# Side-chain changes in a nanobody against an ArsR-type helix-turn-helix protein

The binder covered a surface made of helical faces, a short loop and neighbouring strands on an HTH arsR-type domain-containing protein from Caldisericota. All structures and binding effects described here were inferred by computation, and none was observed experimentally.

Target sequence: MKEAKEVFNVLSSELSIRILRLVVGRGEPVCVCEFATALERPSYEISKSLKQLRKISFLCSKRRGKYNYYSVQKINDAAKAVVFDVVAKLKDEIFKEDLNRFVKEVCSVKKR

Starting nanobody: QVQLQESGGGLVQAGGSLRLSCAASGRTAGIRQMGWYRQAPGKERELVATILPYGDTVYADSVRGRFTIARDNAKNTVYLQMNSLNPEDTAVYYCNARANEDGEFEIYDYWGQGTQVTVSS

The predicted pose of the binder on its target:
Amino acid sequence: MKEAKEVFNVLSSELSIRILRLVVGRGEPVCVCEFATALERPSYEISKSLKQLRKISFLCSKRRGKYNYYSVQKINDAAKAVVFDVVAKLKDEIFKEDLNRFVKEVCSVKKR
Amino acid sequence: QVQLQESGGGLVQAGGSLRLSCAASGRTAGIRQMGWYRQAPGKERELVATILPYGDTVYADSVRGRFTIARDNAKNTVYLQMNSLNPEDTAVYYCNARANEDGEFEIYDYWGQGTQVTVSS
């Protein structure tokens, strides 16, 4: 019960849901600056929500060069997988707007 | 480890239509996004359309309403239906596939060789 309560507490935040929807819908690691631009929110609010999402093991992070990148955590838990599927299917217009803003913003994130 | 094979380019009159196809082969399990970019002479390569893993699509403003991207996940193939073509659409069109694994941070970016689309007036 305690872990489920924490998950739903984190997911009660509109910002946390928008962050998850963006990362899941994008399918690639995202840095704080990209979140801030896409979601039109200050970086400090983004960072707070990212910390909460990491705490419940929905996201993981890695520093690459100057930036911290966030990716969907490897999920071995069927209940979390269902939650991610639900989030990925949210159709509110704000999520489409977030993705459009994201795609138009370019951070130097690729290595080859 | 991913190969992209483009087809469908060519010469078309203004107002006409073309359909581009791009089939991915090799290690395709990690492919998240597929899409199309284009590069006209003297210009930088620009995004035309992309389709994301859960079906969301994003289009460049210049093609919105005229082009449609679709993906057949079973065949790992992406299509670009190009309608109402005008000479400004003349470019080399490149298929792109981007791959990533959950919990990983490496993005693998694969490109086709390009297919020429020429729209005559």

Residues are numbered sequentially along each chain, without an antibody numbering scheme, and belong to the binder unless marked as the target's. In the starting model, CDR2 lay on the target's helices around Arg21, Val24, Gly25 and Leu99. CDR1 reached target Arg26 and Glu28, while CDR3 covered target Pro29 and the strands around Cys60 and Tyr69. Each variant was compared with the parent sequence, meaning the best design up to that point.

## 1. Asp56Gln

Asp56Gln, in CDR2, was predicted to be very harmful. Asp56 had formed a salt bridge with target Arg21 and rested against target Leu99, whereas the variant could not be placed reliably on the target. Glutamine is longer and uncharged, so it probably could not replace that ion pair.

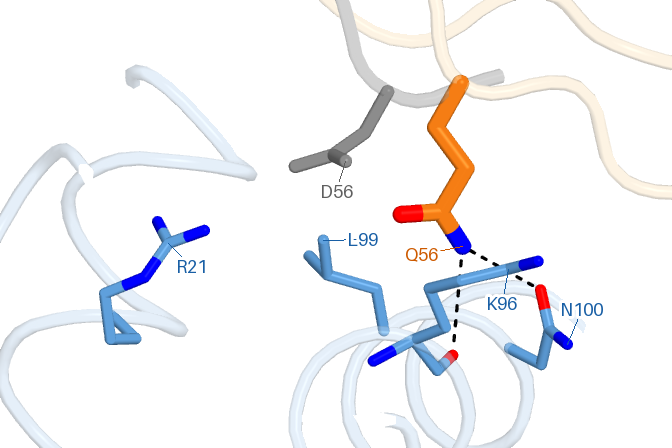
Asp56Gln near target Arg21, Lys96, Leu99 and Asn100, with the old side chain in gray, the new one in orange and target residues in blue. Here and below, any dashes link polar atoms that lie close in one sampled model; the text follows the consensus of the predictions, so the two can differ.

## 2. Asp102Ser/Asp109Glu

The CDR3 pair Asp102Ser/Asp109Glu was predicted to be harmless, and the parent sequence was retained. Asp102 had only brushed target Val72 and Lys74, and serine made no lasting contact. Either acid at 109 grazed target Arg112. Both positions appeared peripheral, which may explain the tolerance.

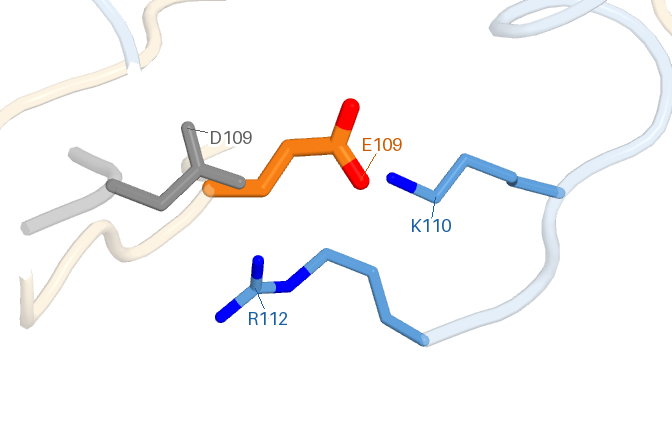
Asp109Glu beside target Lys110 and Arg112.

## 3. Arg32His/Asp56Glu/Glu106Ile

Arg32His/Asp56Glu/Glu106Ile scored far below the parent sequence. No dependable complex emerged. Arg32 in CDR1 had hardly reached target Gly27, but Asp56 and CDR3 Glu106 had formed salt bridges with target Arg21 and Arg64, respectively. Isoleucine cannot form such a bridge, and glutamate carries its charge farther out than aspartate, so either change could have contributed.

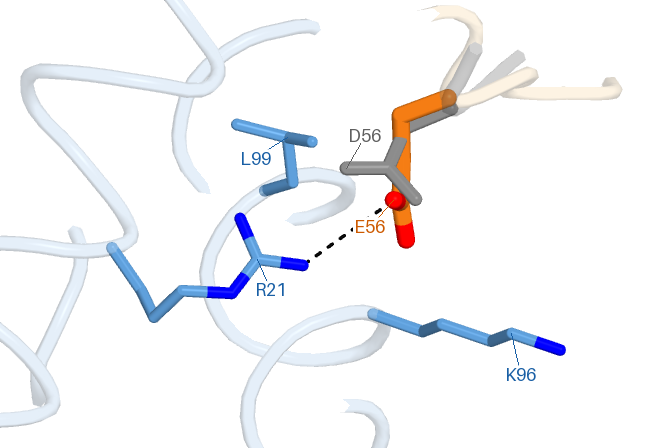
Asp56Glu with target Arg21, Lys96 and Leu99.

## 4. Glu106Arg/Ile107Tyr

The predicted effect of Glu106Arg/Ile107Tyr was strongly negative. The binding orientation became uncertain. Arginine put a positive charge where Glu106 had paired with target Arg64, and tyrosine added bulk where Ile107 had fitted against target Glu28 and Pro29. Repulsion and crowding were both plausible causes.

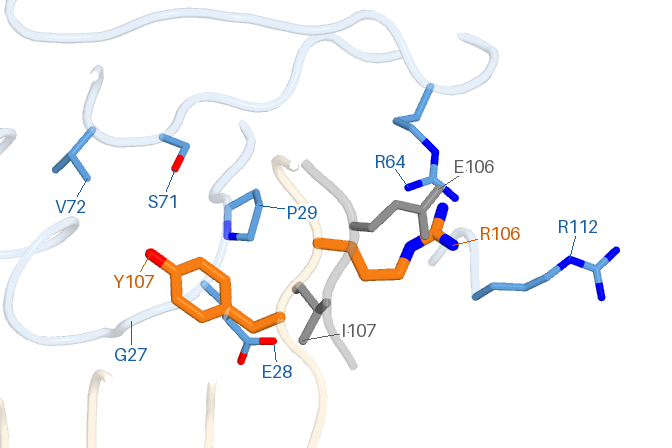
Glu106Arg/Ile107Tyr amid target Gly27, Glu28, Pro29, Arg64, Ser71, Val72 and Arg112.

## 5. Phe105Trp

Phe105Trp, in CDR3, was predicted to be helpful and entered the parent sequence. Like phenylalanine, tryptophan lay against target Pro29, Cys60, Ser61, Lys62, Tyr69, Tyr70 and Ser71, with a backbone hydrogen bond to target Arg64. Its larger ring may have covered this broad patch more fully. The binder also shifted, bringing Leu52 against target Arg26 and breaking the salt bridge between framework Asp61 and target Lys104.

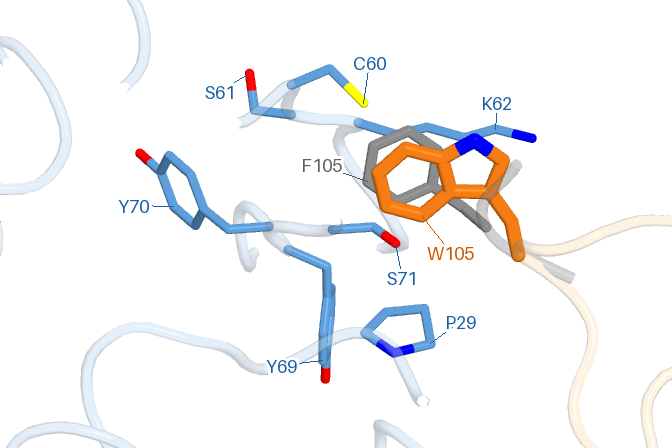
Phe105Trp against target Pro29, Cys60, Ser61, Lys62, Tyr69, Tyr70 and Ser71.

## 6. Leu52Asn/Glu101Met

Leu52Asn/Glu101Met scored below the parent sequence. In CDR2, Leu52 had touched target Gly25, Arg26 and Leu99. In a shifted pose, asparagine hydrogen-bonded to the backbone of target Val24 and Gly25 but gave up target Arg26 and Leu99. Neither residue at CDR3 position 101 engaged the target steadily, suggesting that the new polar bonds were a poor trade for nonpolar packing.

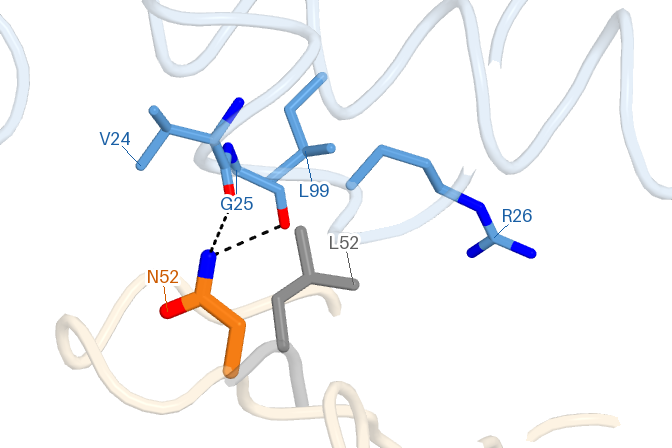
Leu52Asn with target Val24, Gly25, Arg26 and Leu99.

## 7. Ile107Val/Tyr108Lys

Ile107Val/Tyr108Lys was predicted to be harmful. The shorter side chain at 107 met target Glu28 instead of Pro29. Tyr108 had leaned on target Lys110 and Arg112, whereas lysine found no stable partner, perhaps because like charges repelled it. The binder moved, and CDR1 Gln33 lost hydrogen bonds to target Glu28 and the target Arg26 backbone.

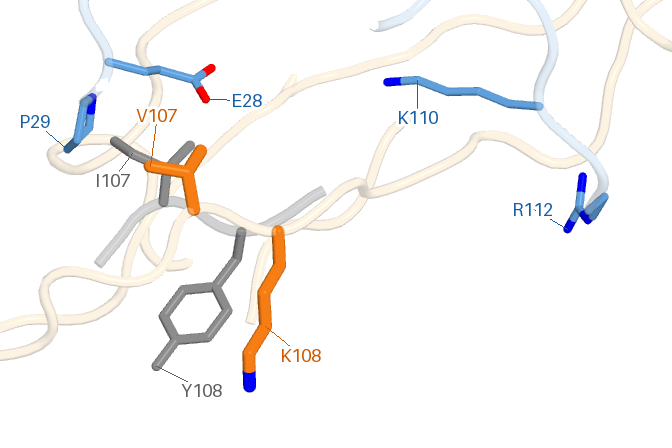
Ile107Val/Tyr108Lys near target Glu28, Pro29, Lys110 and Arg112.

## 8. Thr57Val/Arg98Tyr/Ile107Val

For Thr57Val/Arg98Tyr/Ile107Val, the predicted effect was large and negative. No trustworthy pose was obtained. Thr57 in CDR2 had only skimmed target Asn100, and Ile107 had covered target Pro29. Arg98 in CDR3 had formed a salt bridge with target Glu28 despite nearby positive charges. Losing that bridge was a plausible cause, although it was not tested alone.

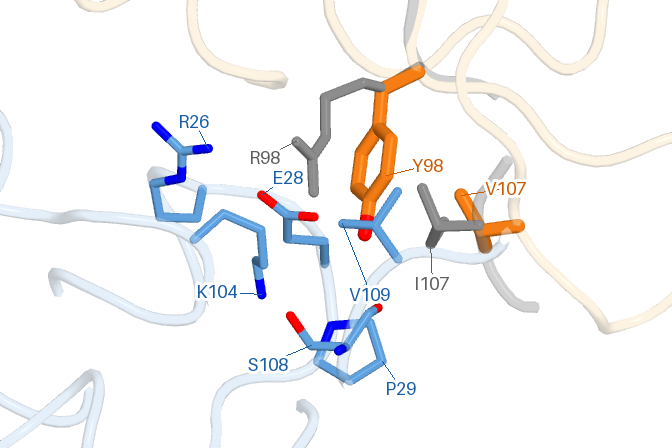
Arg98Tyr/Ile107Val, overlaid on the earlier design's pose, with target Arg26, Glu28, Pro29, Lys104, Ser108 and Val109.

## 9. Ile107Val

Ile107Val alone scored below the parent sequence. Valine again exchanged target Pro29 for Glu28, Gln33 lost the same hydrogen bonds as in variant 7, and Leu52 left target Arg26. In this background, isoleucine's extra carbon apparently helped seat the binder on the target's loop. This change could therefore have contributed to the losses in variants 7 and 8.

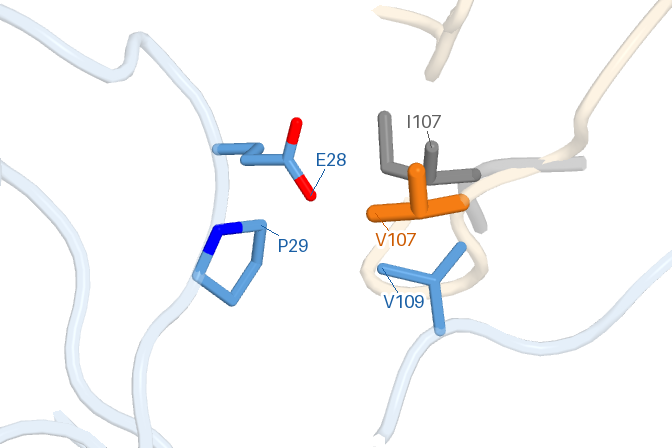
Ile107Val beside target Glu28, Pro29 and Val109.

## 10. Arg32Tyr/Trp105Gln

Arg32Tyr/Trp105Gln was predicted to be neutral, leaving the parent sequence in place. Gln105 kept none of tryptophan's contacts, while Tyr32 settled against target Arg26 and Glu28, where arginine had merely grazed target Gly27. The binder repositioned, and Gln33 moved to target Val103. This different arrangement may have compensated for the missing ring, so the result did not show that Trp105 was dispensable in the earlier pose.

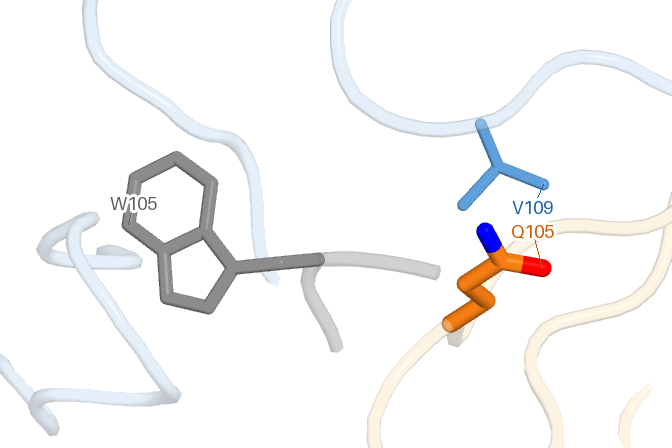
Trp105Gln near target Val109, with the old binder superimposed on the new pose.

## 11. Trp105Phe/Ile107Thr/Asp109Glu

The predicted effect of Trp105Phe/Ile107Thr/Asp109Glu was negative. Phenylalanine kept tryptophan's partners, threonine touched target Glu28 instead of Pro29, and position 109 stayed marginal. The pose shifted, costing Gln33 a hydrogen bond to target Arg26. The outcome agreed with variants 5 and 9, which had favored the larger residue at 105 and 107.

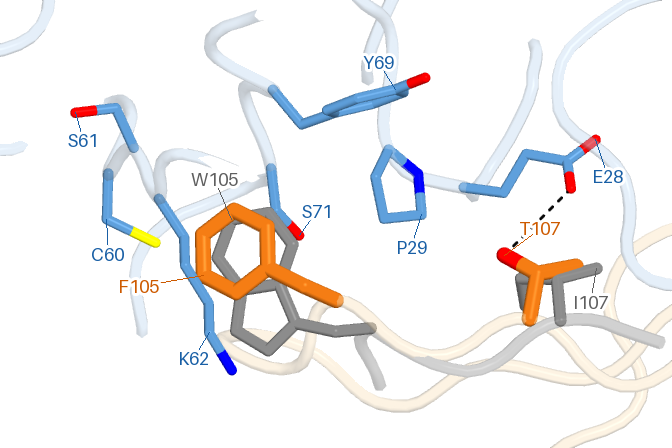
Trp105Phe/Ile107Thr with target Glu28, Pro29, Cys60, Ser61, Lys62, Tyr69 and Ser71.

## 12. Leu52Val/Tyr54Ile/Ile107Val

Leu52Val/Tyr54Ile/Ile107Val scored far above the parent sequence and replaced it. Val52 preserved leucine's contacts with target Gly25, Arg26 and Leu99. Where Tyr54 had touched target Val24, isoleucine packed against target Arg21 and Gly25 and made a backbone-to-backbone hydrogen bond with the latter. Val107 again met target Glu28 instead of Pro29, and the binder shifted so that Arg32 lay on target Gly27 and Glu28.

Smaller nonpolar side chains may have let CDR2 approach the helix more closely, since glycine leaves the target's backbone accessible. Ile107Val alone had been unfavorable, which pointed to the CDR2 changes or the combination, but neither CDR2 change was isolated.

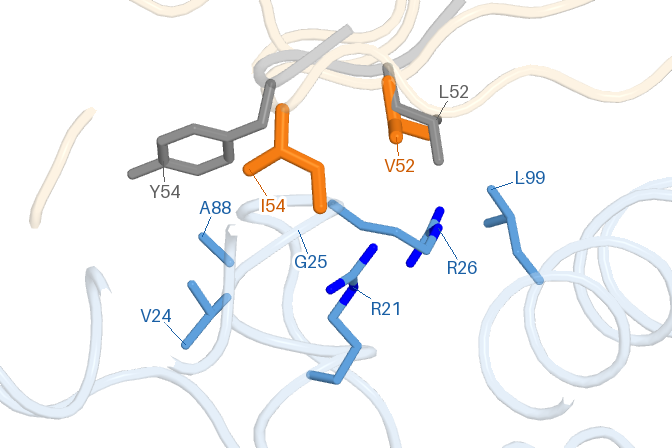
Leu52Val/Tyr54Ile against target Arg21, Val24, Gly25, Arg26, Ala88 and Leu99.

## 13. Asp56Gly/Arg98Lys/Asp109Glu

Asp56Gly/Arg98Lys/Asp109Glu was predicted to be severely harmful. The variant had no well-defined position on the target. Glycine removed the acid that had paired with target Arg21, and lysine kept the charge of Arg98 but lacked the guanidinium group that had engaged target Glu28. Asp109 had scarcely touched target Lys111. Given variant 1, losing Asp56 might have been enough.

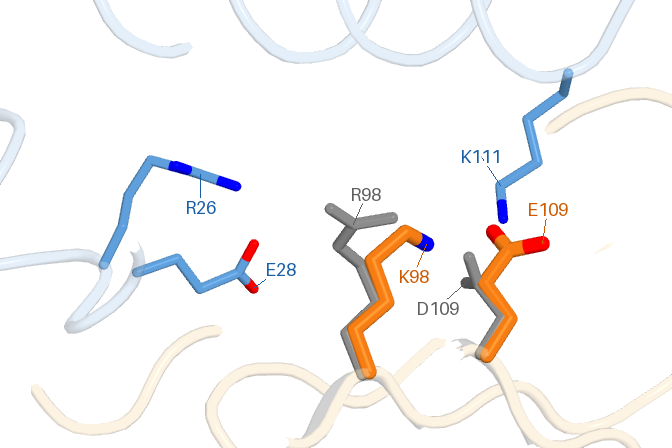
Arg98Lys/Asp109Glu, placed on the earlier design's pose, with target Arg26, Glu28 and Lys111.

## 14. Tyr59Trp

Tyr59Trp, in CDR2, scored about level with the parent sequence and was not adopted. Both residues hydrogen-bonded to target Lys104 through their backbone, which probably made the identity of the ring unimportant. Elsewhere, Asp61 lost its salt bridge to target Lys104, and Asn100 gained contact with target Pro29.

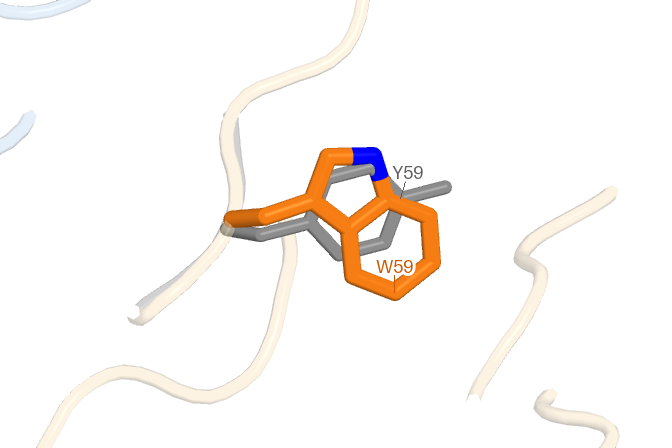
Tyr59Trp, with no target residue near enough to be drawn.

## 15. Pro53Gln/Asp109Tyr

Pro53Gln/Asp109Tyr was predicted to be harmful. Gln53 in CDR2 kept proline's contact with target Arg26 and added a backbone hydrogen bond to target Gly25, while position 109 remained at the fringe. However, Val52 left target Gly25, and Arg32 lost its hydrogen bond to the target Gly27 backbone. Proline's rigidity may have helped hold the loop in shape, though the changes were not separated.

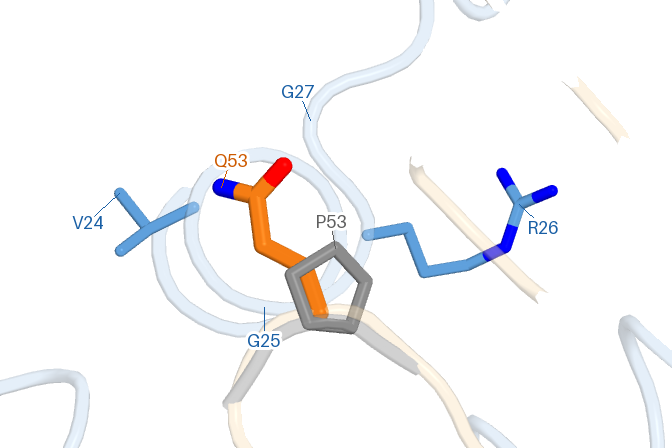
Pro53Gln beside target Val24, Gly25, Arg26 and Gly27.

## 16. Asn100Ile/Val107Pro

The predicted effect of Asn100Ile/Val107Pro, both in CDR3, was negligible, and the parent sequence stood. Asn100 had only grazed target Gly27, Glu28 and Pro29. Isoleucine packed against target Glu28, while proline largely surrendered valine's contact with that same residue. The gain and loss may have cancelled.

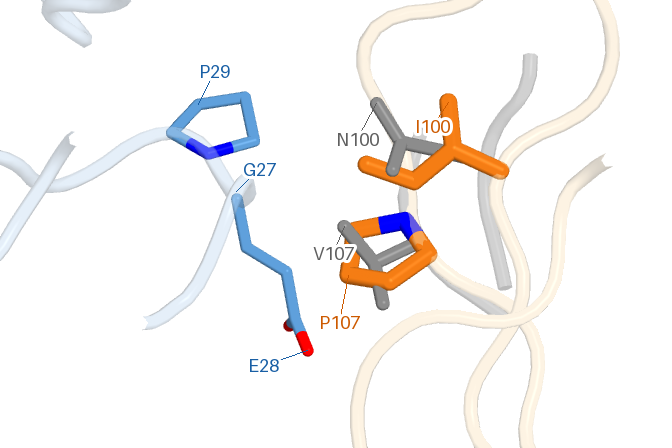
Asn100Ile/Val107Pro near target Gly27, Glu28 and Pro29.

## 17. Arg32Gly/Ile54Thr/Asp109Glu

Arg32Gly/Ile54Thr/Asp109Glu scored below the parent sequence. Glycine lost arginine's hydrogen bond and most of its contact along target Gly27 and Glu28. Thr54 still touched target Gly25 but lost the backbone bond there and the packing on target Arg21. In the shifted pose, a new backbone bond from Glu109 to target Lys110 apparently did not offset the looser fit of CDR1 and CDR2.

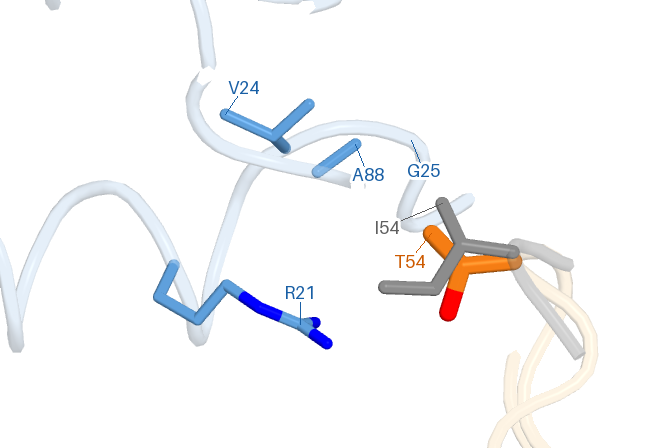
Ile54Thr with target Arg21, Val24, Gly25 and Ala88.

## 18. Asp56Tyr/Trp105Val

Asp56Tyr/Trp105Val had a strongly negative predicted effect. No convincing complex was modelled. Tyrosine removed the charge facing target Arg21, and valine was probably too small to span the strand patch that tryptophan had covered. Their shares were unknown, but every replacement of Asp56 had now coincided with an unreliable pose.

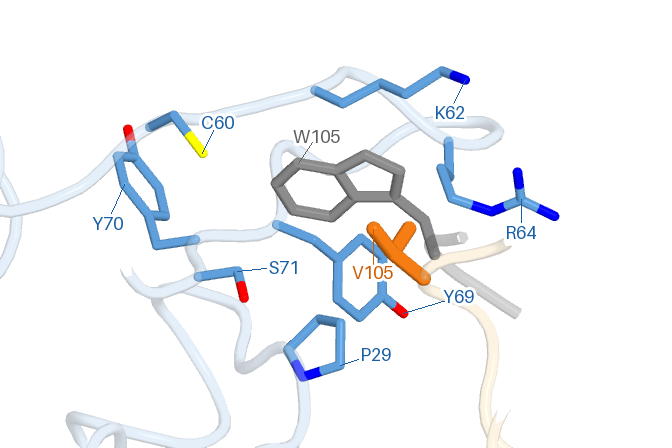
Trp105Val, overlaid on the earlier design's pose, with target Pro29, Cys60, Lys62, Arg64, Tyr69, Tyr70 and Ser71.

## 19. Asn100Leu/Asp109Glu

Asn100Leu/Asp109Glu was predicted to be helpful and became the parent sequence. Leucine packed against target Pro29, which asparagine had only brushed, and Arg98 was no longer close to the like charge of target Lys110. Glu109, like aspartate, hardly touched target Lys111. Nonpolar contact with the proline ring seemed the likeliest explanation, although neither change was tested alone.

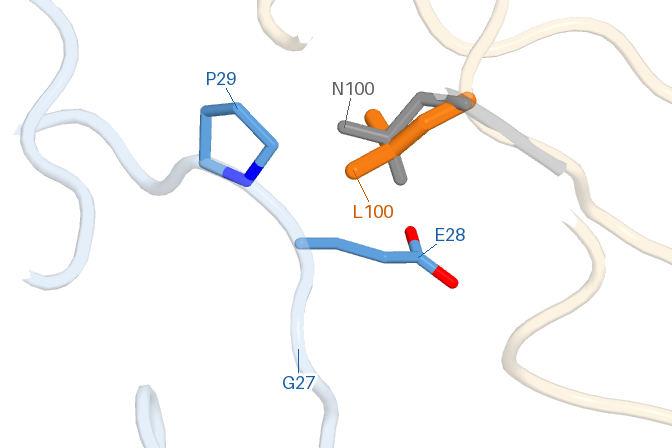
Asn100Leu beside target Gly27, Glu28 and Pro29.

## The best design and the target's preferences

The best design carried Leu52Val/Tyr54Ile/Asn100Leu/Phe105Trp/Ile107Val/Asp109Glu. It scored far above the starting nanobody, and its interface was predicted with confidence.

Final sequence: QVQLQESGGGLVQAGGSLRLSCAASGRTAGIRQMGWYRQAPGKERELVATIVPIGDTVYADSVRGRFTIARDNAKNTVYLQMNSLNPEDTAVYYCNARALEDGEWEVYEYWGQGTQVTVSS

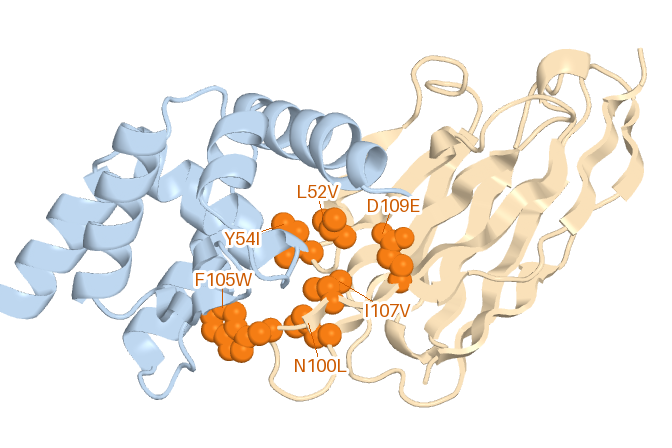
The whole final complex, with the target in pale blue, the binder in pale orange and side chains differing from the start as orange spheres.

On the target's helices, the predictions favored aspartate at binder position 56, opposite target Arg21, and compact nonpolar residues at 52 and 54 around target Gly25, with Pro53 between them. On the strands, they favored a large aromatic at 105, the only position where an isolated change helped. Along the target's loop, the best model had Arg32 against target Gly27 and Glu28, Gln33 bonded to target Arg26, and Leu100 on target Pro29. Position 107 suited a branched nonpolar residue, with valine succeeding only alongside the CDR2 changes.

The predictions argued against replacing Asp56 and, on evidence from combined changes only, against disturbing the salt bridges from Arg98 to target Glu28 and from Glu106 to target Arg64. Variants with polar residues at 52, 53 or 54 also fared poorly, even when they gained hydrogen bonds. Positions 59, 102 and 109 appeared more permissive. Overall, the models favored close nonpolar packing around an intact set of ion pairs.